# Mutating a nanobody against nucleoside 2-deoxyribosyltransferase

The target was a bacterial nucleoside 2-deoxyribosyltransferase.

Target sequence: MAKIYVASSWRNSYQQDVVSFLRNEGHEVYDFTHPNGDMSYGFSWSSIDPNWKNWSTQQYKEALNHPIAQKGFDLDFNAMKWADVCVMVLPCGRSANTEAGWMKGAGKRVMVYSPKKEEPELMYKIYDFISDSMFRINDEINRV

Starting nanobody, numbered sequentially along the chain rather than by an antibody scheme: EVQLVESGGGLVQAGGSLRLSCVASGIIVENNYMAWYRQPPGNERDWVATIFRSLISYADSVKGRFTVSRDNAKNTLYLQMNSLEPEDTATYYCWDRKNKIWGQGTLVTVSS

In silico complex, binder last:
Amino acid sequence: MAKIYVASSWRNSYQQDVVSFLRNEGHEVYDFTHPNGDMSYGFSWSSIDPNWKNWSTQQYKEALNHPIAQKGFDLDFNAMKWADVCVMVLPCGRSANTEAGWMKGAGKRVMVYSPKKEEPELMYKIYDFISDSMFRINDEINRV
Amino acid sequence: EVQLVESGGGLVQAGGSLRLSCVASGIIVENNYMAWYRQPPGNERDWVATIFRSLISYADSVKGRFTVSRDNAKNTLYLQMNSLEPEDTATYYCWDRKNKIWGQGTLVTVSS
Repeated sequence: MAKIYVASSWRNSYQQDVVSFLRNEGHEVYDFTHPNGDMSYGFSWSSIDPNWKNWSTQQYKEALNHPIAQKGFDLDFNAMKWADVCVMVLPCGRSANTEAGWMKGAGKRVMVYSPKKEEPELMYKIYDFISDSMFRINDEINRV
Repeated sequence: EVQLVESGGGLVQAGGSLRLSCVASGIIVENNYMAWYRQPPGNERDWVATIFRSLISYADSVKGRFTVSRDNAKNTLYLQMNSLEPEDTATYYCWDRKNKIWGQGTLVTVSS
């Protein structure tokens, strides 16, 4: 049994099944799409400013300090600190890669689930395990 | 009371196809970690494939030839076996990880 942070994209079609599978295996799992079980949660820049797509870098930097952004950040970052293992579910974007990288740098184990062919990424060499099988990833998580 | 009943085995020529079925009762197949195993004559059981919802994994020896699927309305797991080889000869079992229950098995014999 491990404390697991699942890193992925909102658009990833495997992410919910990965969360369910790991929970059924007896792990405690953070699901960023339902933080603390909140089925209605969804961070959006448009909640801060509907013109977010036109932001300058300075506006972007300032928006990171907005209470709405701070709440979303704290939910995910506190979970990253809480977890011992990251499972990064491909395909995913910049956020998931940043989260996995930080967690590896923080001394945590990082597993990469790649269910379909992906362009290779050299920097994934820093991670502990890469597989196209969540079942093999679960076995690796349970290895002492 | 969980029960798993395999069927669809038989004698088939090399290069042929068979579809195995595993009818489950006492569990909901979609919500459970289900697997296919096979036991060649005189050998240990070998893992073939695993399914949990959209998550599927295959043994290298069957990848590209075998396909696992599920019919949720019939609570049934399938193993479609194509391009069969004599080395695929075995008793095939479905398995429910949660309850650790095996079916009775269905024999597949592939003749050359």

All structures and all changes in binding described here were computed, and none was checked by experiment.

## Variant 1: S57->D

The CDR2 mutation S57->D gave a far better predicted binder than the starting design. Serine had hydrogen-bonded to target S133 and rested against target F135. Aspartate kept both interactions, added packing with target S133 and R136, and formed a salt bridge to that arginine. The new charge pair probably outweighed any repulsion from nearby target D132. This variant became the reference, the design on which further mutations were made and against which they were compared.

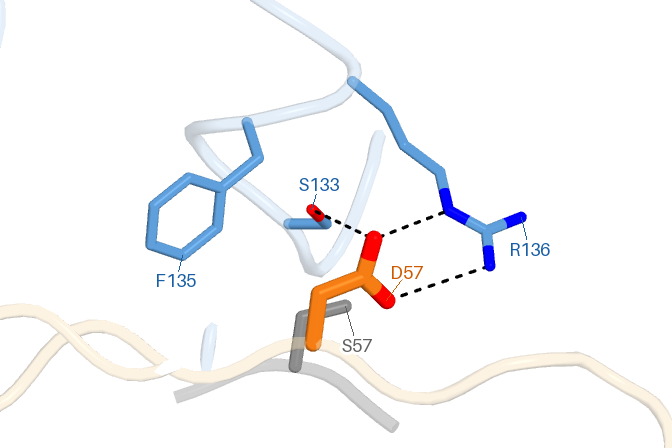
S57->D beside target S133, F135 and R136, with the old side chain in gray, the new one in orange and target residues in blue. In every panel, a dashed line is a polar contact in that particular model; some don't hold up in repeat predictions, and the text doesn't count them.

## Variant 2: F52->W

Making F52->W in CDR2 left predicted binding about the same. Like phenylalanine, tryptophan lay against target S20, F21 and F135. It also reached target D17, but binder Y33 lost its contact with target F21, so the gain and loss may have cancelled. The reference kept F52.

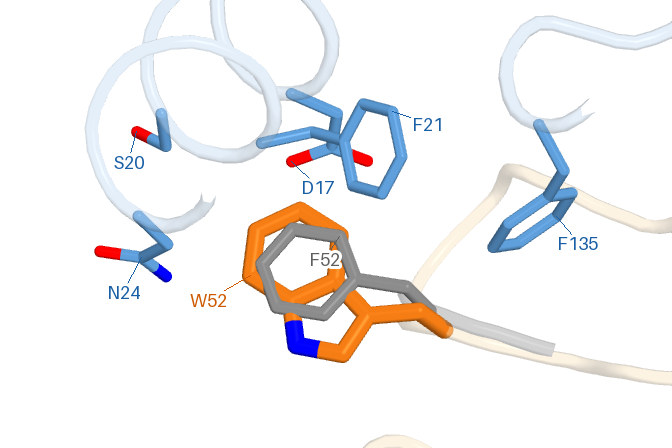
F52->W with target D17, S20, F21, N24 and F135.

## Variant 3: L55->I and Y58->N

The CDR2 pair L55->I and Y58->N was strongly disfavored by the calculation. Leucine had nestled in a largely hydrophobic patch formed by target D17, V18, F21, Y113, M134 and F135. Isoleucine, which branches closer to the backbone, no longer reached Y113. Binder Y58 had made a backbone hydrogen bond to target R136, which asparagine only grazed.

Packing also disappeared between binder F52 and target F135, and between binder D57 and target R136, although binder Y33 gained a hydrogen bond to target E25. This variant alone could not separate the two mutations, and neither was kept.

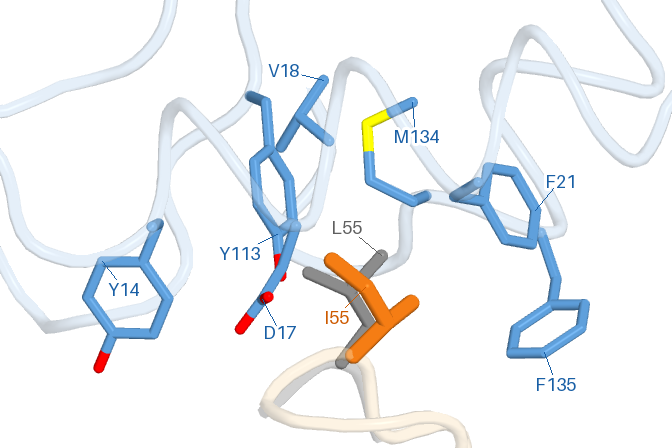
L55->I among target V18, F21, Y113, M134 and F135.

## Variant 4: D57->E and R97->N

With D57->E in CDR2 and R97->N in CDR3, the nanobody was expected to be a much weaker binder. Glutamate retained the hydrogen bond to target S133 and the salt bridge to target R136, but the surrounding network suffered. Binder Y58 and D60 lost their respective backbone hydrogen bond and salt bridge to R136, and binder K63 lost its salt bridge to target D132. The longer side chain may have displaced this stretch of the binder.

At binder position 97, a salt bridge to target E25 dwindled to a faint contact. Binder F52 newly touched target N24, evidently without compensating, and the reference stayed unchanged.

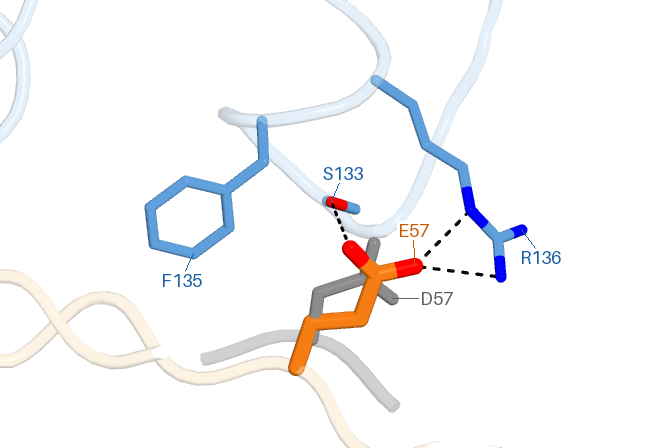
D57->E with target S133, F135 and R136.

## Variant 5: S54->G and D57->E

Combining S54->G and D57->E in CDR2 produced a far poorer predicted binder, which was set aside. Glycine preserved the backbone hydrogen bond to target D17 but lost serine's side-chain hydrogen bond to it and the contact with target Y14. Glutamate still paired with target R136 but no longer packed against it.

As in variant 4, binder F52 reached target N24, while binder Y58, D60 and K63 lost their polar links. That repetition suggested that glutamate disturbed the network despite carrying the same charge as aspartate.

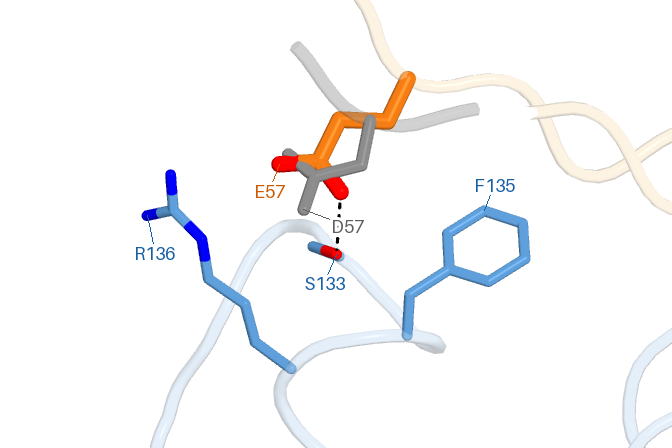
D57->E next to target S133, F135 and R136.

## Variant 6: F52->S and R97->H

The calculation heavily disfavored F52->S in CDR2 together with R97->H in CDR3. In the reference, the phenylalanine ring covered target S20, F21 and F135, and the arginine paired with target E25. The variant could not be placed reliably on the target, so its contacts were unknown. Loss of the aromatic surface was a plausible but unproven cause, and neither mutation was retained.

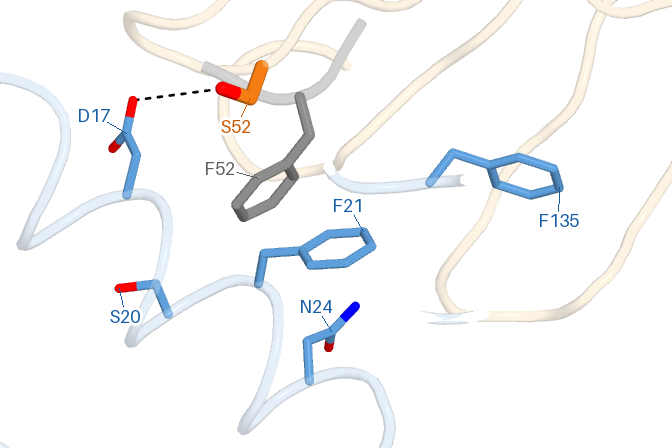
F52->S with target D17, S20, F21, N24 and F135.

## Variant 7: T50->I and L55->I

The CDR2 mutations T50->I and L55->I made a poorer predicted binder and were dropped. Isoleucine at position 50 touched target F135, as threonine had, while isoleucine at 55 again fell short of target Y113. The side effects of variant 3 also recurred: binder F52 and D57 lost packing with target F135 and R136, respectively, and binder Y33 bonded to target E25. Their likely source was the shared L55->I.

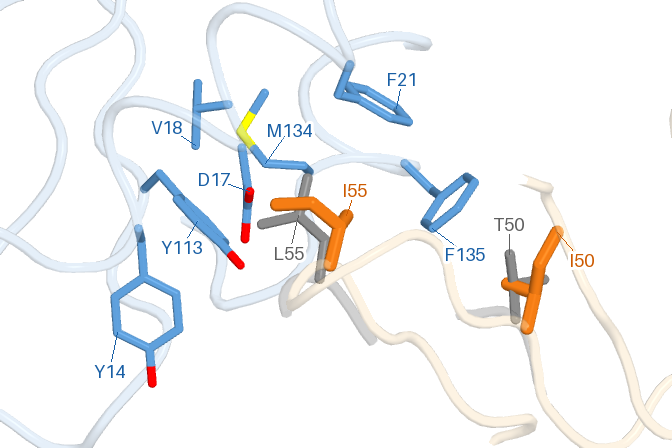
T50->I and L55->I with target V18, F21, Y113, M134 and F135.

## Variant 8: Y33->Q and F52->Y

Y33->Q in CDR1 and F52->Y in CDR2 were together favored by the calculation. Glutamine kept the contact that Y33 had made with target F135 and gave up the one with target F21. The new tyrosine at 52 preserved the ring's packing against target S20, F21 and F135 and added hydrogen bonds to target S20 and N24.

A ring bearing a hydroxyl seemed well suited to this helix face, where polar and aromatic residues sat side by side, although neither mutation was tested alone. Both joined D57 in the new reference.

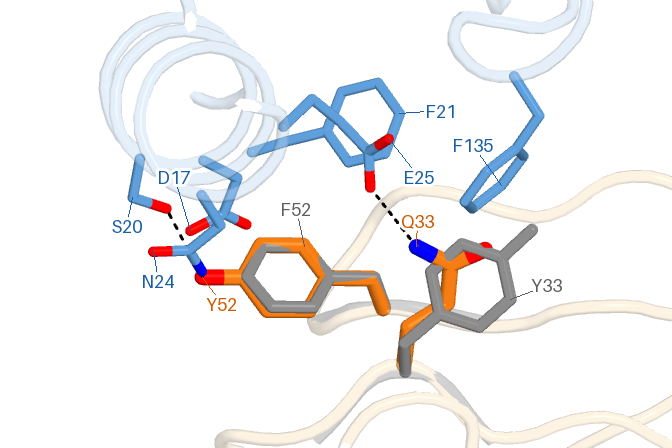
Y33->Q and F52->Y with target S20, F21, N24, E25 and F135.

## Variant 9: L55->Y and I56->T

A much weaker binder was expected from the CDR2 pair L55->Y and I56->T. Leucine had occupied the hydrophobic patch, whereas I56 had only brushed target D132 and F135. No dependable model of the complex emerged, so the new contacts could not be read. Tyrosine may have been too bulky for leucine's place. The reference stood.

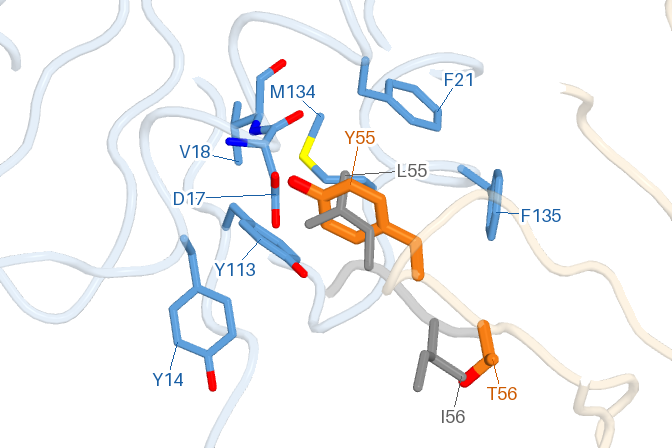
L55->Y and I56->T with target V18, F21, Y113, M134 and F135.

## Variant 10: Q33->Y and S54->Y

The CDR1 reversion Q33->Y, combined with S54->Y in CDR2, was strongly disfavored in the calculation and was not kept. Tyrosine at 33 regained target F21 while still touching target F135. Tyrosine at 54 held only the backbone hydrogen bond to target D17, losing the side-chain bond and the contact with target Y14. This echoed glycine in variant 5, though a second mutation clouded the interpretation both times.

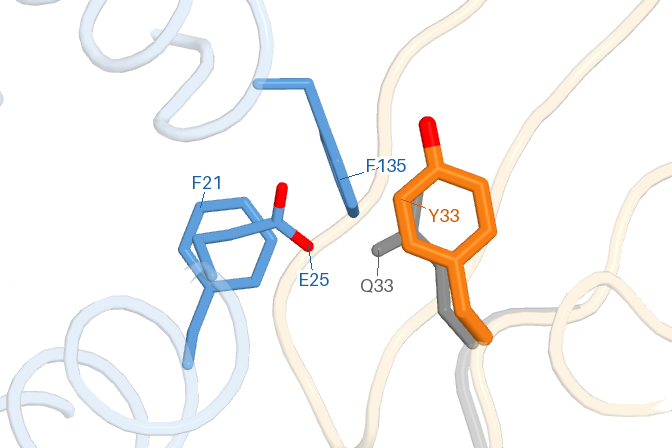
Q33->Y with target F21, E25 and F135.

## Variant 11: Y52->W and R53->L

Introducing Y52->W and R53->L into CDR2 yielded a far poorer predicted binder. Tryptophan lay against target F21, N24 and F135 but lacked tyrosine's hydrogen bonds to target S20 and N24. Leucine still touched target D17 but could not reproduce arginine's salt bridge. Packing apparently did not make up for the lost polar interactions, and the pair was discarded.

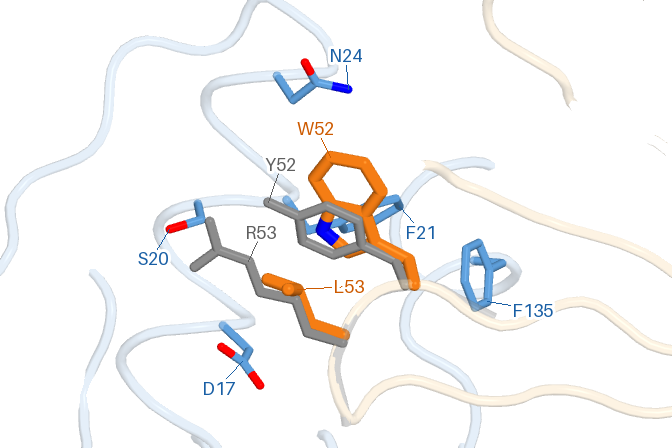
Y52->W and R53->L with target D17, S20, F21, N24 and F135.

## Variant 12: R53->N and S54->T

The calculation was essentially indifferent to R53->N with S54->T in CDR2. Asparagine replaced the salt bridge to target D17 with a hydrogen bond, and threonine reproduced serine's contacts with target Y14 and D17. Binder D57 lost its packing with target R136, and binder Y58 its backbone bond to that residue, with no evident net cost. Keeping polar partners for D17 may have been enough. The reference did not change.

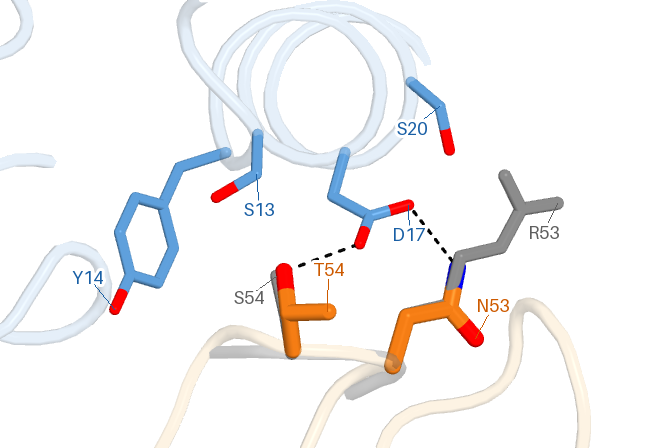
R53->N and S54->T with target S13, Y14, D17 and S20.

## Variant 13: S54->D

On its own, S54->D in CDR2 was expected to give a weaker binder. Aspartate kept the contact with target Y14 and the backbone bond to target D17. However, it replaced serine's hydrogen-bonding hydroxyl with a negative charge beside that acidic residue. Repulsion and the missing bond probably both contributed, and S54 was retained.

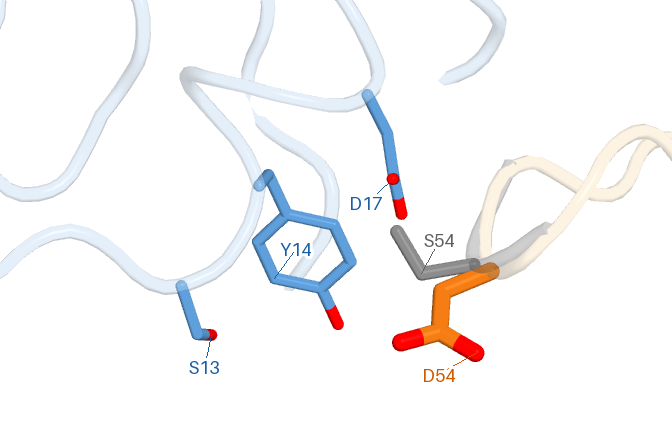
S54->D with target S13, Y14 and D17.

## Variant 14: L55->I

The single CDR2 mutation L55->I gave a far poorer predicted binder. Contact with target Y113 vanished again, as did the packing of binder Y52 against target F135 and of binder D57 against target R136. D57 also no longer sat close to the like charge of target D132, but any relief was insufficient. Because leucine and isoleucine are isomers, this isolated change pointed to shape as a requirement beyond hydrophobicity. L55 stayed.

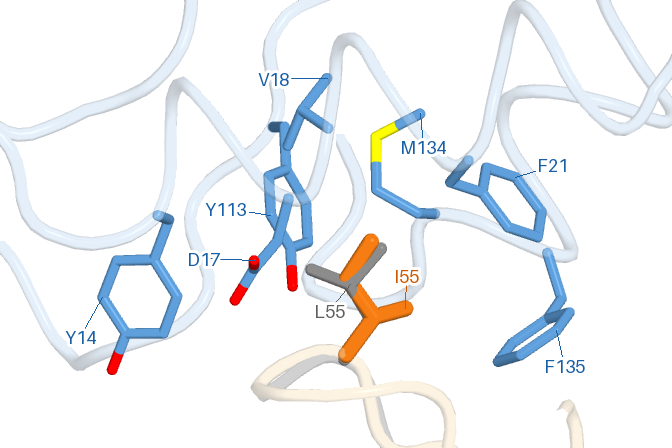
L55->I with target V18, F21, Y113, M134 and F135.

## Variant 15: Q33->I and I56->Y

The calculation disfavored Q33->I in CDR1 paired with I56->Y in CDR2. Isoleucine at 33 touched target F21 and E25 instead of target F135. Tyrosine at 56 stayed peripheral, just skimming F135, and binder D57 was no longer near target D132. Losing the F135 contact at 33 may have mattered, but the contacts offered no clear explanation. Neither mutation was carried forward.

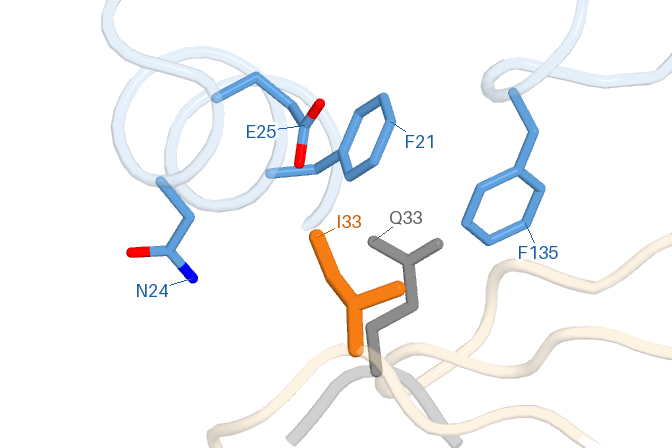
Q33->I with target F21, N24, E25 and F135.

## Variant 16: R97->S

Predicted binding was about unchanged by R97->S in CDR3. Arginine had formed a salt bridge with target E25, while serine made no lasting contact. That bridge therefore seemed to contribute little, as often happens when water competes for charged groups. In hindsight, this cast more suspicion on the partner mutations in variants 4 and 6, though those used different residues at 97 and an earlier reference. R97 remained.

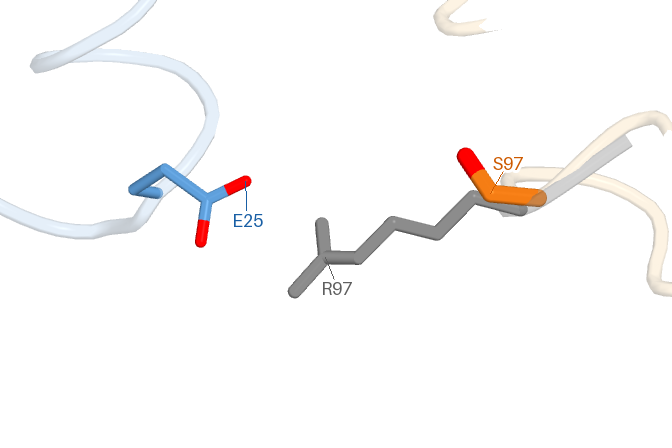
R97->S with target E25.

## Variant 17: R53->Y

The variant carrying R53->Y in CDR2 was expected to be a weaker binder and was not adopted. Tyrosine leaned on target D17 but lost arginine's salt bridge and, unlike asparagine in variant 12, supplied no hydrogen bond instead. Taken with leucine in variant 11, this suggested that position 53 needed a polar interaction with D17.

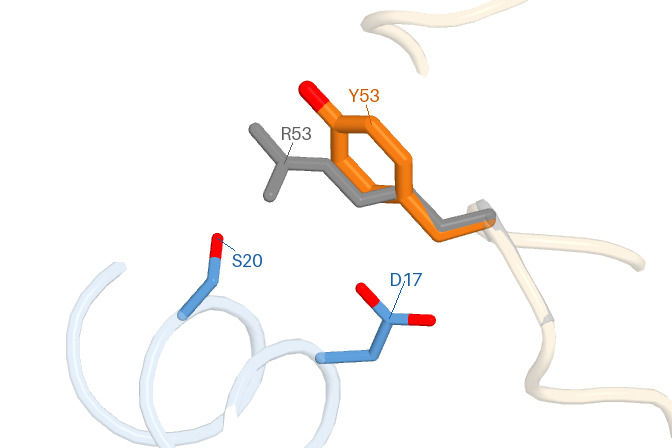
R53->Y with target D17 and S20.

## Variant 18: S54->Q

S54->Q in CDR2 was neither favored nor disfavored by the calculation. Glutamine preserved serine's contact with target Y14 and its backbone and side-chain bonds to target D17. It added a hydrogen bond to the backbone of target S13, a gain perhaps offset by the cost of ordering a longer side chain. The reference kept serine.

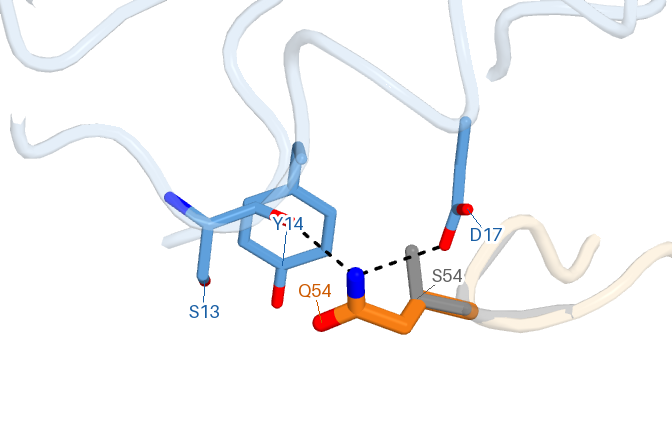
S54->Q with target S13, Y14 and D17.

## The resulting design

The best design overall was variant 8, carrying Y33->Q, F52->Y and S57->D. It was a far better predicted binder than the starting nanobody, and its interface was modelled with confidence.

Final sequence: EVQLVESGGGLVQAGGSLRLSCVASGIIVENNQMAWYRQPPGNERDWVATIYRSLIDYADSVKGRFTVSRDNAKNTLYLQMNSLEPEDTATYYCWDRKNKIWGQGTLVTVSS

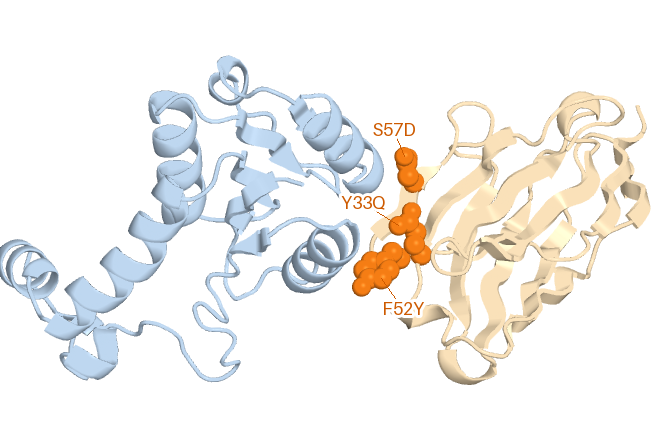
The whole final complex, with the target in pale blue, the binder in pale orange and the mutated side chains Q33, Y52 and D57 as orange spheres.

## What the target wanted from a binder

The predictions favored an interface carried by CDR2. At binder position 55 they preferred leucine, which reached target Y113 within the patch around V18, F21, M134 and F135. At 57 they favored aspartate facing target S133 and R136, with the neighboring links from binder Y58, D60 and K63 intact. At 52 they favored an aromatic ring, best of all tyrosine bonding to target S20 and N24, in combination with binder Q33.

Binder positions 53 and 54 did best with hydrogen-bond donors for target D17: arginine with serine or glutamine, or asparagine with threonine. The salt bridge from binder R97 appeared dispensable.

The calculations argued most directly against isoleucine at 55, aspartate at 54 and tyrosine at 53. Paired mutations also cast doubt on glutamate at 57, serine at 52, tyrosine at 55, and other side chains at 53 or 54 that gave up their bond to target D17. Even conservative replacements were predicted to be costly when they kept the chemistry but changed the fit.